# Side-chain substitutions in a minibinder against VP5

The target was VP5, with this sequence: MKIYTIYDRKGEIMAPPFPAVNNALAIRQFQFLCTRPGSVEQPNTLHDCPEDFALYYIGEFDDKTMKYTENYPATLLSSALDYVSVKE

The starting minibinder had this sequence: SNSSAYYYLDLALPLLKNEELKKKVKEVFISSKDLPEIYQKAKKVFKKFGNEFEWQIFMSYFIMLIRKAKQ

Co-folded model of the target and the binder:
């Protein structure tokens, strides 16, 4: 399985990594996360501050051998700005 | 026991709202000797007592643990 993260440029931290079958499905999941408006109870910073977030491919995990292979340097796939307009 | 495993478990457990699932996941960590055994037992636990969303949460923290174990 391929492993991805969302990098917060302003916070300088990686989100907990998540698996996907391929880049296209990871991008689709990222797009869904970015395009959902937040609320007061559950803010969505990917939507509200899209300039700060980007999707990266960071490695692969084989769950039959328990082997993790790092993809270094991480591959930039997409920015939240690809799906969410900054305010006027 | 592996202190790194318990650290990542402690980050994941609050995100699981099903109390029976949380108890079962803790039991997997306590009863398992290595990471392959944790993975196989956890997969069965989430299939029976959880859902795909909760499994994805667990997998996020399990991958963090596997990456640390490679260092």
């Amino acid at each position: 399985m391929k492993i991805y993260t969302i990098y917060d440029r302003k916070g300088e931290i990686m989100a907990p990594p998540f698996p996907a079958v391929n880049n296209a499905l990871a991008i689709r999941q990222f797009q869904f996360l970015c395009t959902r408006p937040g609320s007061v109870e559950q803010p969505n910073t990917l939507h509200d501050c899209p300039e700060d977030f980007a999707l990266y491919y960071i490695g692969e995990f084989d769950d039959k051998t328990m082997k993790y292979t790092e993809n270094y340097p991480a591959t930039l796939l997409s920015s939240a700005l690809d799906y969410v307009s900054v305010k006027e | 026991s592996n202190s790194s495993a318990y650290y990542y478990l402690d980050l994941a457990l609050p995100l699981l709202k099903n109390e029976e699932l949380k108890k079962k996941v803790k039991e997997v960590f306590i009863s398992s000797k290595d990471l392959p055994e944790i993975y196989q037992k956890a997969k069965k636990v989430f299939k029976k007592f959880g859902n795909e969303f909760e499994w994805q949460i667990f997998m996020s923290y399990f991958i963090m643990l596997i990456r640390k174990a490679k260092q």

All structures and changes in binding described here were computed, not measured.

## 1. L35Y/Q56E/Y61Q/R67L

The L35Y/Q56E/Y61Q/R67L variant was expected to be a far weaker binder than the starting design. Binder Arg67 had hydrogen-bonded to target Tyr68 and formed a salt bridge with target Glu70, neither of which a leucine side chain can do. The other replaced residues had only grazed VP5. No reliable complex emerged, so the cause remained uncertain.

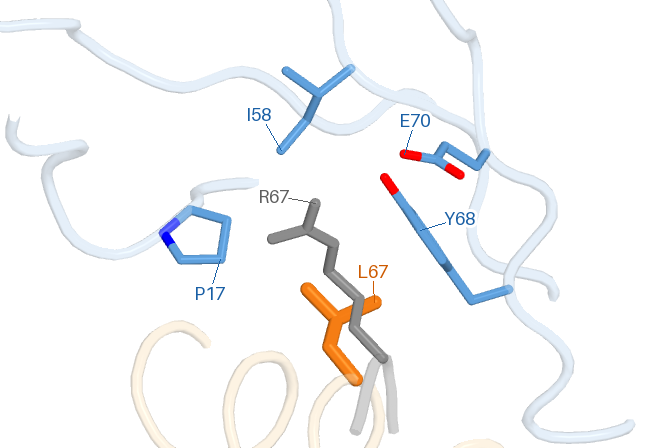
R67L, with the old side chain in gray, the new one in orange and target residues, including Tyr68 and Glu70, in blue. Throughout, dashed lines are the polar contacts of just the one model drawn; a bond that most other predictions lack is treated as absent in the text.

## 2. F62M/I63T

F62M/I63T was predicted to weaken binding greatly. Binder Phe62 had rested on target Met66, and binder Ile63 on target Ile3, Pro17 and Phe61. The variant could not be placed with confidence, but a small, polar threonine plausibly suited that hydrophobic patch poorly.

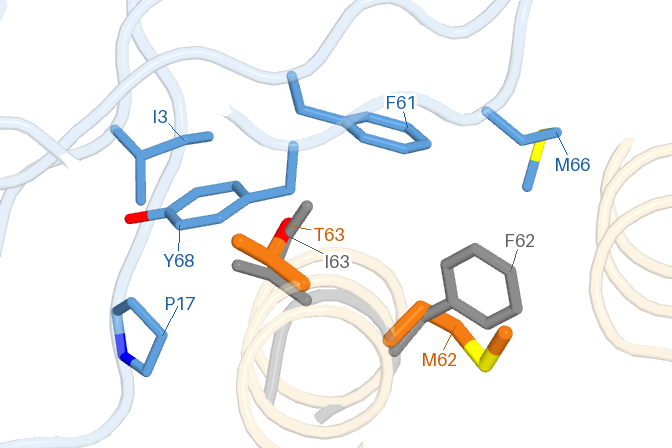
F62M/I63T overlaid on the earlier pose, near target Ile3, Phe61 and Met66.

## 3. P36I/Y39V

With P36I/Y39V, a much weaker binder was expected. Both original residues, in helix 3, had lain against target Met66, and binder Tyr39 had also hydrogen-bonded to target Asp63. Valine lacks tyrosine's reach and hydroxyl, a likely cost, although the new contacts were unresolved.

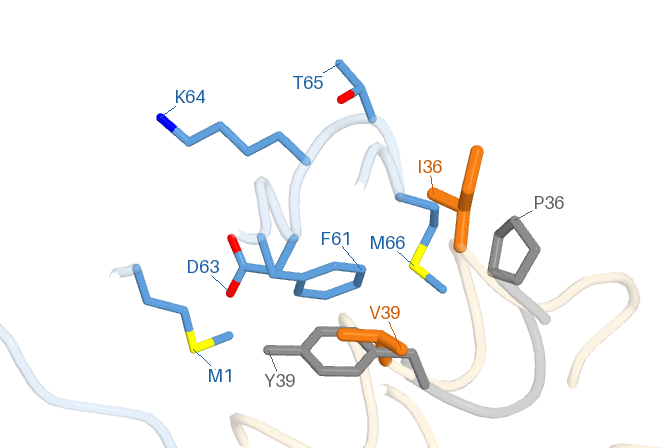
P36I/Y39V beside target Asp63 and Met66.

## 4. K43R/I63V

K43R/I63V was expected to be a weaker binder than the starting design, still the current lead. Binder Val63 kept target Ile3 and Pro17 but lost target Phe61, suggesting that a side chain one carbon smaller underfilled the patch. Binder Lys43 had brushed target Asp63, whereas arginine found no lasting partner.

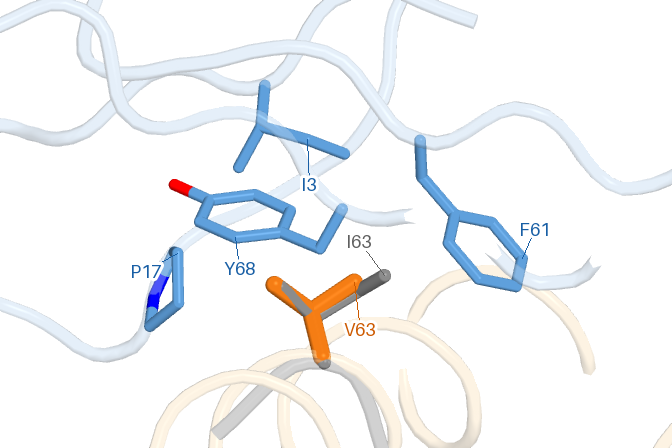
I63V among target Ile3, Pro17, Phe61 and Tyr68.

## 5. P36F/Y39Q/K43L/S60Q

For P36F/Y39Q/K43L/S60Q, predicted binding fell sharply. The substitutions removed the side chains that had hydrogen-bonded to target Asp63 (binder Tyr39) and to the backbone of target Pro17 (binder Ser60). Either loss could have mattered, but the uncertain model singled out no substitution.

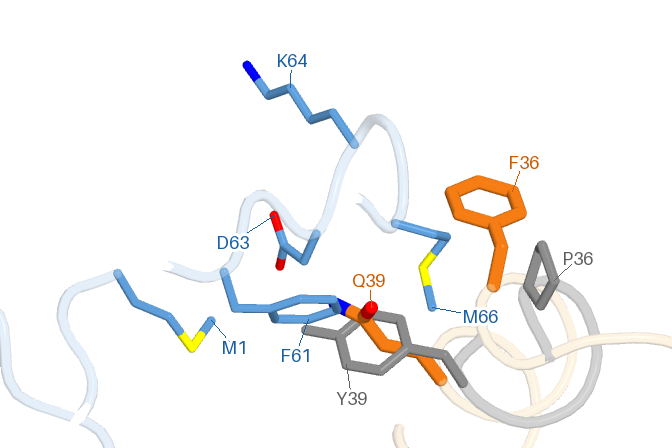
P36F/Y39Q superimposed on the earlier pose, with target Asp63 and Met66.

## 6. Y39M/F62Y/M64Y/R67Y

Y39M/F62Y/M64Y/R67Y was also expected to be a far weaker binder, and its position on VP5 was unclear. It gave up the binder's partners for target Asp63 and Glu70. A rigid ring also replaced binder Met64, whose flexible chain had fitted against target Pro16 and Pro17.

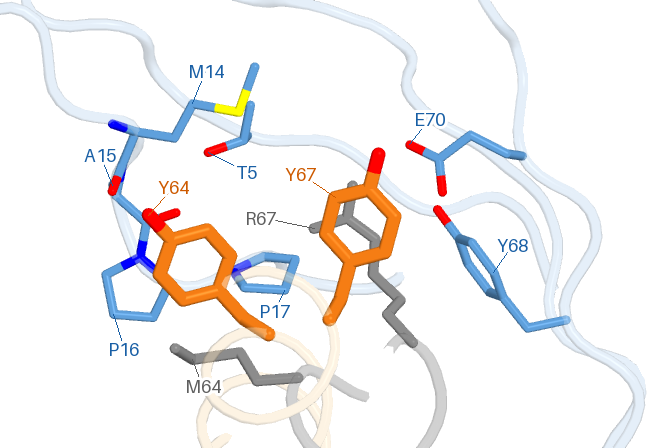
M64Y/R67Y laid over the earlier pose, near target Pro16, Pro17, Tyr68 and Glu70.

## 7. M59I/I63Q

A large drop in predicted affinity followed M59I/I63Q. Binder Met59 had contacted target Met1 and, like binder Ile63, target Phe61. No dependable arrangement was found, perhaps because glutamine's amide is costly to bury among nonpolar side chains.

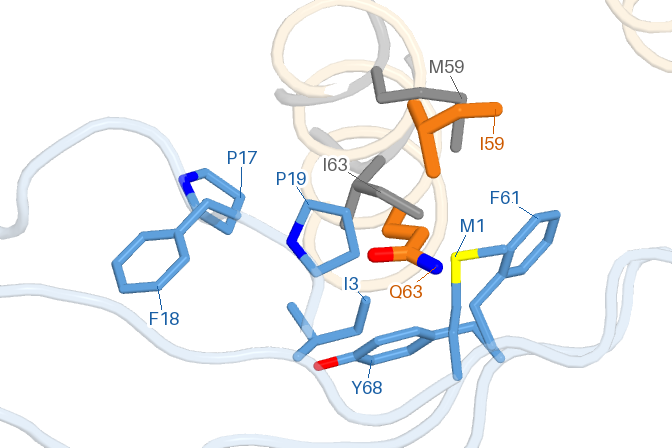
M59I/I63Q on the earlier pose, with target Met1, Ile3 and Phe61.

## 8. M59L/S60A

The M59L/S60A variant was expected to be a weaker binder. Binder Leu59 kept target Met1 but exchanged target Phe61 for Pro19. Binder Ala60, lacking a hydroxyl, lost the hydrogen bond to the backbone of target Pro17. New contacts from binder Ile63 and Lys70 to target Tyr68 apparently did not compensate.

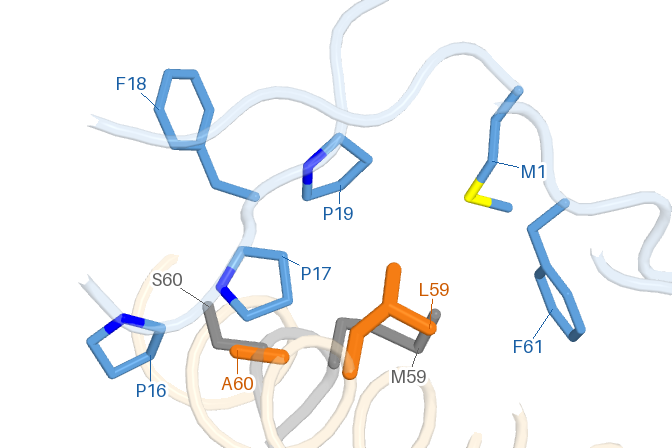
M59L/S60A near target Met1, Pro17, Pro19 and Phe61.

## 9. L35E/P36D/I63E/R67V

L35E/P36D/I63E/R67V was modelled as a much weaker binder, with no trustworthy placement. Acidic groups now occupied positions that had faced target Met66 and the patch around target Ile3, where shedding their water would probably be costly. The arginine that paired with target Glu70 was gone too.

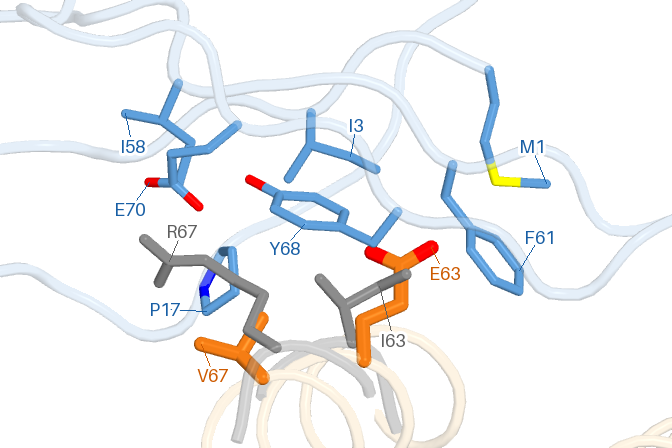
I63E/R67V overlaid on the earlier pose, beside target Ile3, Phe61, Tyr68 and Glu70.

## 10. S60N/F62L

S60N/F62L was expected to bind far more weakly, although both substitutions preserved general chemical character. Asparagine may have been too long for serine's hydrogen bond to target Pro17, and leucine may have covered target Met66 less well. The complex was too uncertain to distinguish these possibilities.

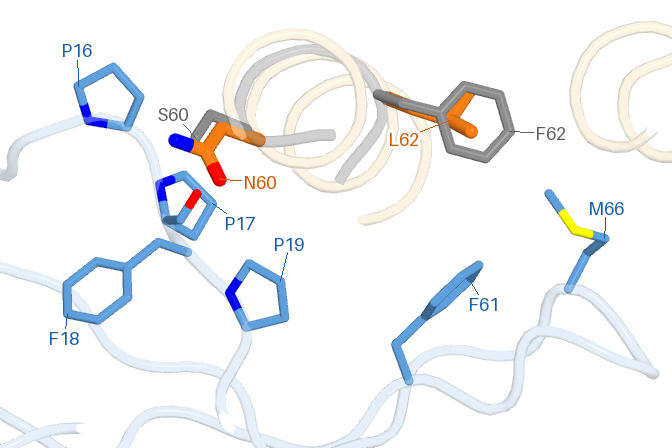
S60N/F62L with target Pro17, Phe61 and Met66.

## 11. M64Y/R67P

The prediction for M64Y/R67P was a far weaker binder, so the starting design remained the current lead. No clear binding mode emerged. Proline lacks a backbone amide hydrogen and may have distorted helix 4, besides removing the charge that paired with target Glu70. The tyrosine's share could not be separated.

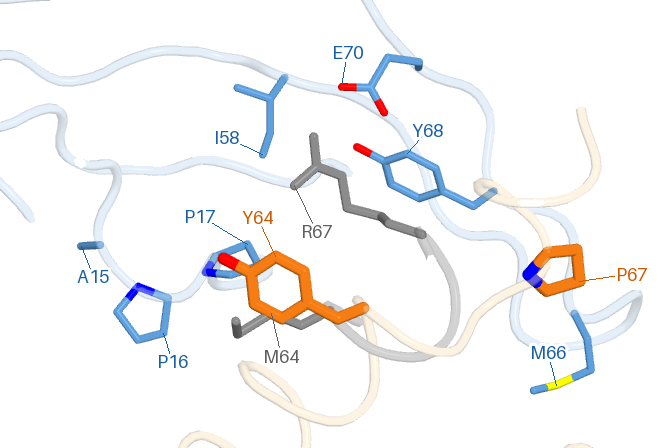
M64Y/R67P superimposed on the earlier pose, near target Pro16, Pro17, Tyr68 and Glu70.

## 12. M59Y/K70Q

M59Y/K70Q was expected to be a stronger binder and became the current lead. Binder Tyr59 retained target Phe61 and met target Pro19 in place of Met1. Where binder Lys70 had only skimmed target Tyr68, Gln70 lay against it and hydrogen-bonded to its backbone, a task suited to an amide. Binder Ile63 also reached that tyrosine. Either substitution, or both, could have supplied the gain.

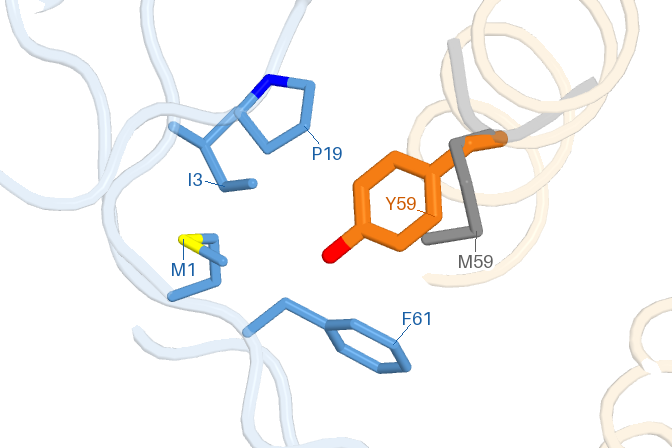
M59Y among target Met1, Ile3, Pro19 and Phe61.

## 13. P36W/Y39I/Q56D/I66W

Against the new lead, P36W/Y39I/Q56D/I66W was expected to be a much weaker binder. Its contacts could not be assigned. Isoleucine could not replace binder Tyr39's hydrogen bond to target Asp63, and the tryptophans may have crowded target Met66 and Phe61, previously met by binder Pro36 and Ile66, respectively.

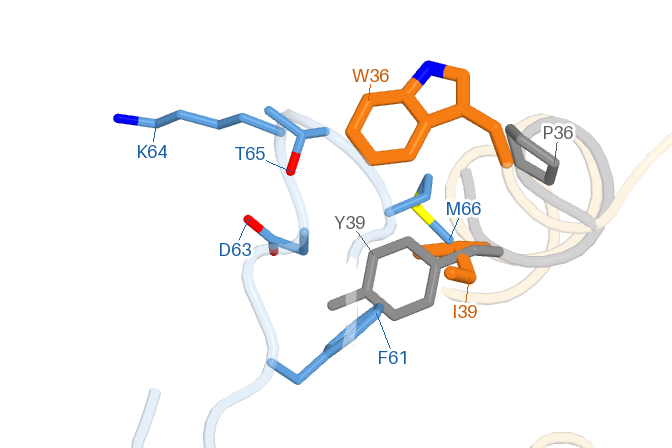
P36W/Y39I laid over the earlier pose, beside target Phe61, Asp63 and Met66.

## 14. L35K/R67L

L35K/R67L greatly reduced predicted binding and left the complex ill-defined. Binder Arg67 had rested on target Tyr68 while pairing with target Glu70, and leucine may have lacked the reach to stand in. Lysine at binder position 35 may also have brought an unwelcome charge near target Met66.

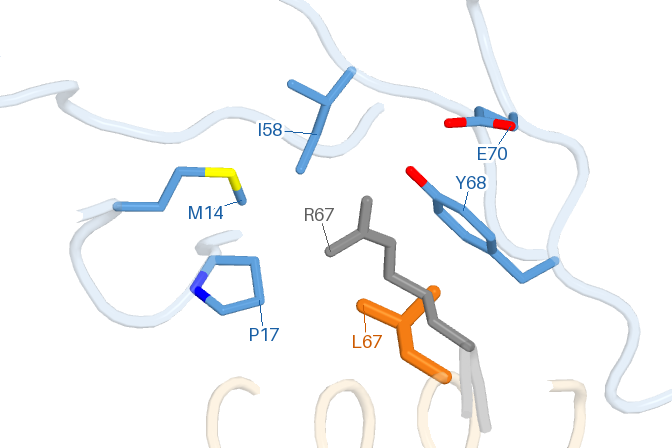
R67L near target Pro17, Tyr68 and Glu70.

## 15. Y59M/I63L/I66V/R67M

With Y59M/I63L/I66V/R67M, a stronger binder was expected, and this variant became the current lead. Binder Leu63 kept target Ile3 and Phe61 and reached Phe18, while giving up Pro17 and Tyr68, both of which binder Met67 covered. Binder Met59 and Val66 kept their predecessors' partners.

The gain came despite lost salt bridges from binder Arg67 to target Glu70 and from binder Lys43 to target Asp63, and lost contact between binder Tyr39 and target Phe61. Better nonpolar fit along helix 4 may have outweighed these losses.

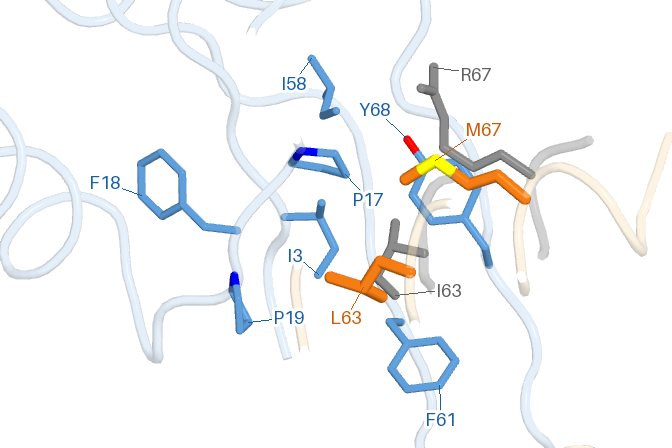
I63L/R67M with target Ile3, Pro17, Phe18, Phe61 and Tyr68.

## 16. P36E/S60D/Y61F/Q70Y

P36E/S60D/Y61F/Q70Y was expected to be a far weaker binder and gave no credible complex. Binder Ser60 and Gln70 had both hydrogen-bonded to the target backbone. Charged aspartate cannot donate to the carbonyl of target Pro17 as serine can, and glutamate seemed a poor neighbor for target Met66.

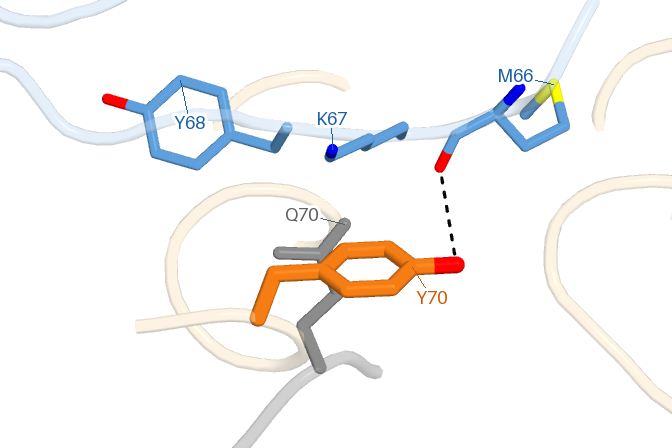
Q70Y beside target Met66, Lys67 and Tyr68.

## 17. A12L/P36F

A12L/P36F was expected to be a stronger binder, and both substitutions were kept. Binder Phe36 contacted target Met66 as proline had, perhaps offering a broader surface. Binder position 12, in helix 1, made no persistent target contact before or after, though an effect through the fold remained possible. The result suggested that variant 5 had suffered from the substitutions accompanying P36F or from its different background.

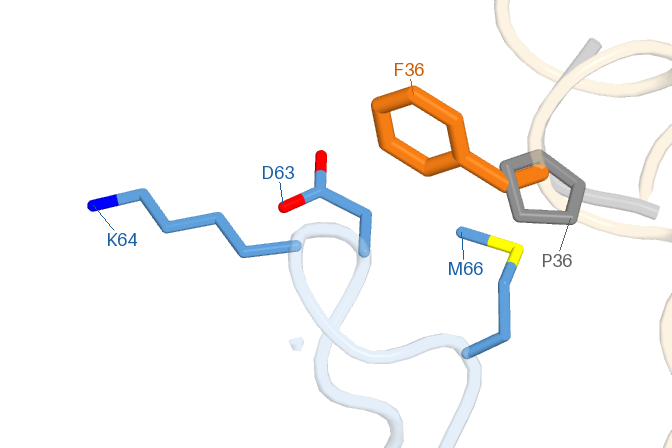
P36F near target Asp63, Lys64 and Met66.

## The resulting design

Variant 17 was the best overall and was expected to be a far stronger binder than the start. It carried A12L/P36F/I63L/I66V/R67M/K70Q, position 59 having returned to methionine.

Its sequence was: SNSSAYYYLDLLLPLLKNEELKKKVKEVFISSKDLFEIYQKAKKVFKKFGNEFEWQIFMSYFLMLVMKAQQ

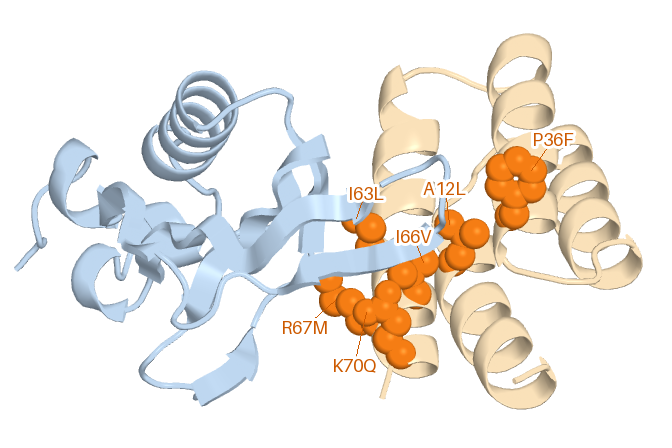
The final complex, with VP5 in pale blue, the binder in pale orange and side chains that differ from the start as orange spheres.

## What the predictions favored

The predictions favored a largely nonpolar face on helices 3 and 4. At its center, binder Leu63 met target Ile3, Pro17, Phe18 and Phe61. Flexible methionines at binder positions 59, 64 and 67 covered target Pro16, Pro17, Pro19 and Tyr68, while binder Val66 adjoined target Phe61. Binder Leu35 and the aromatic Phe36, Tyr39 and Phe62 gathered around target Met66.

Neutral polar side chains supplied the hydrogen bonds: binder Tyr39 to target Asp63, and binder Ser60 and Gln70 to the backbone of target Pro17 and Tyr68, respectively. The salt bridge to target Glu70 was dispensable.

The predictions argued against replacing binder Tyr39, Ser60 or Phe62, against polar or smaller residues at binder position 63, against charges facing target Met66, and against proline within helix 4. Because every variant combined substitutions, each of these preferences remained an inference.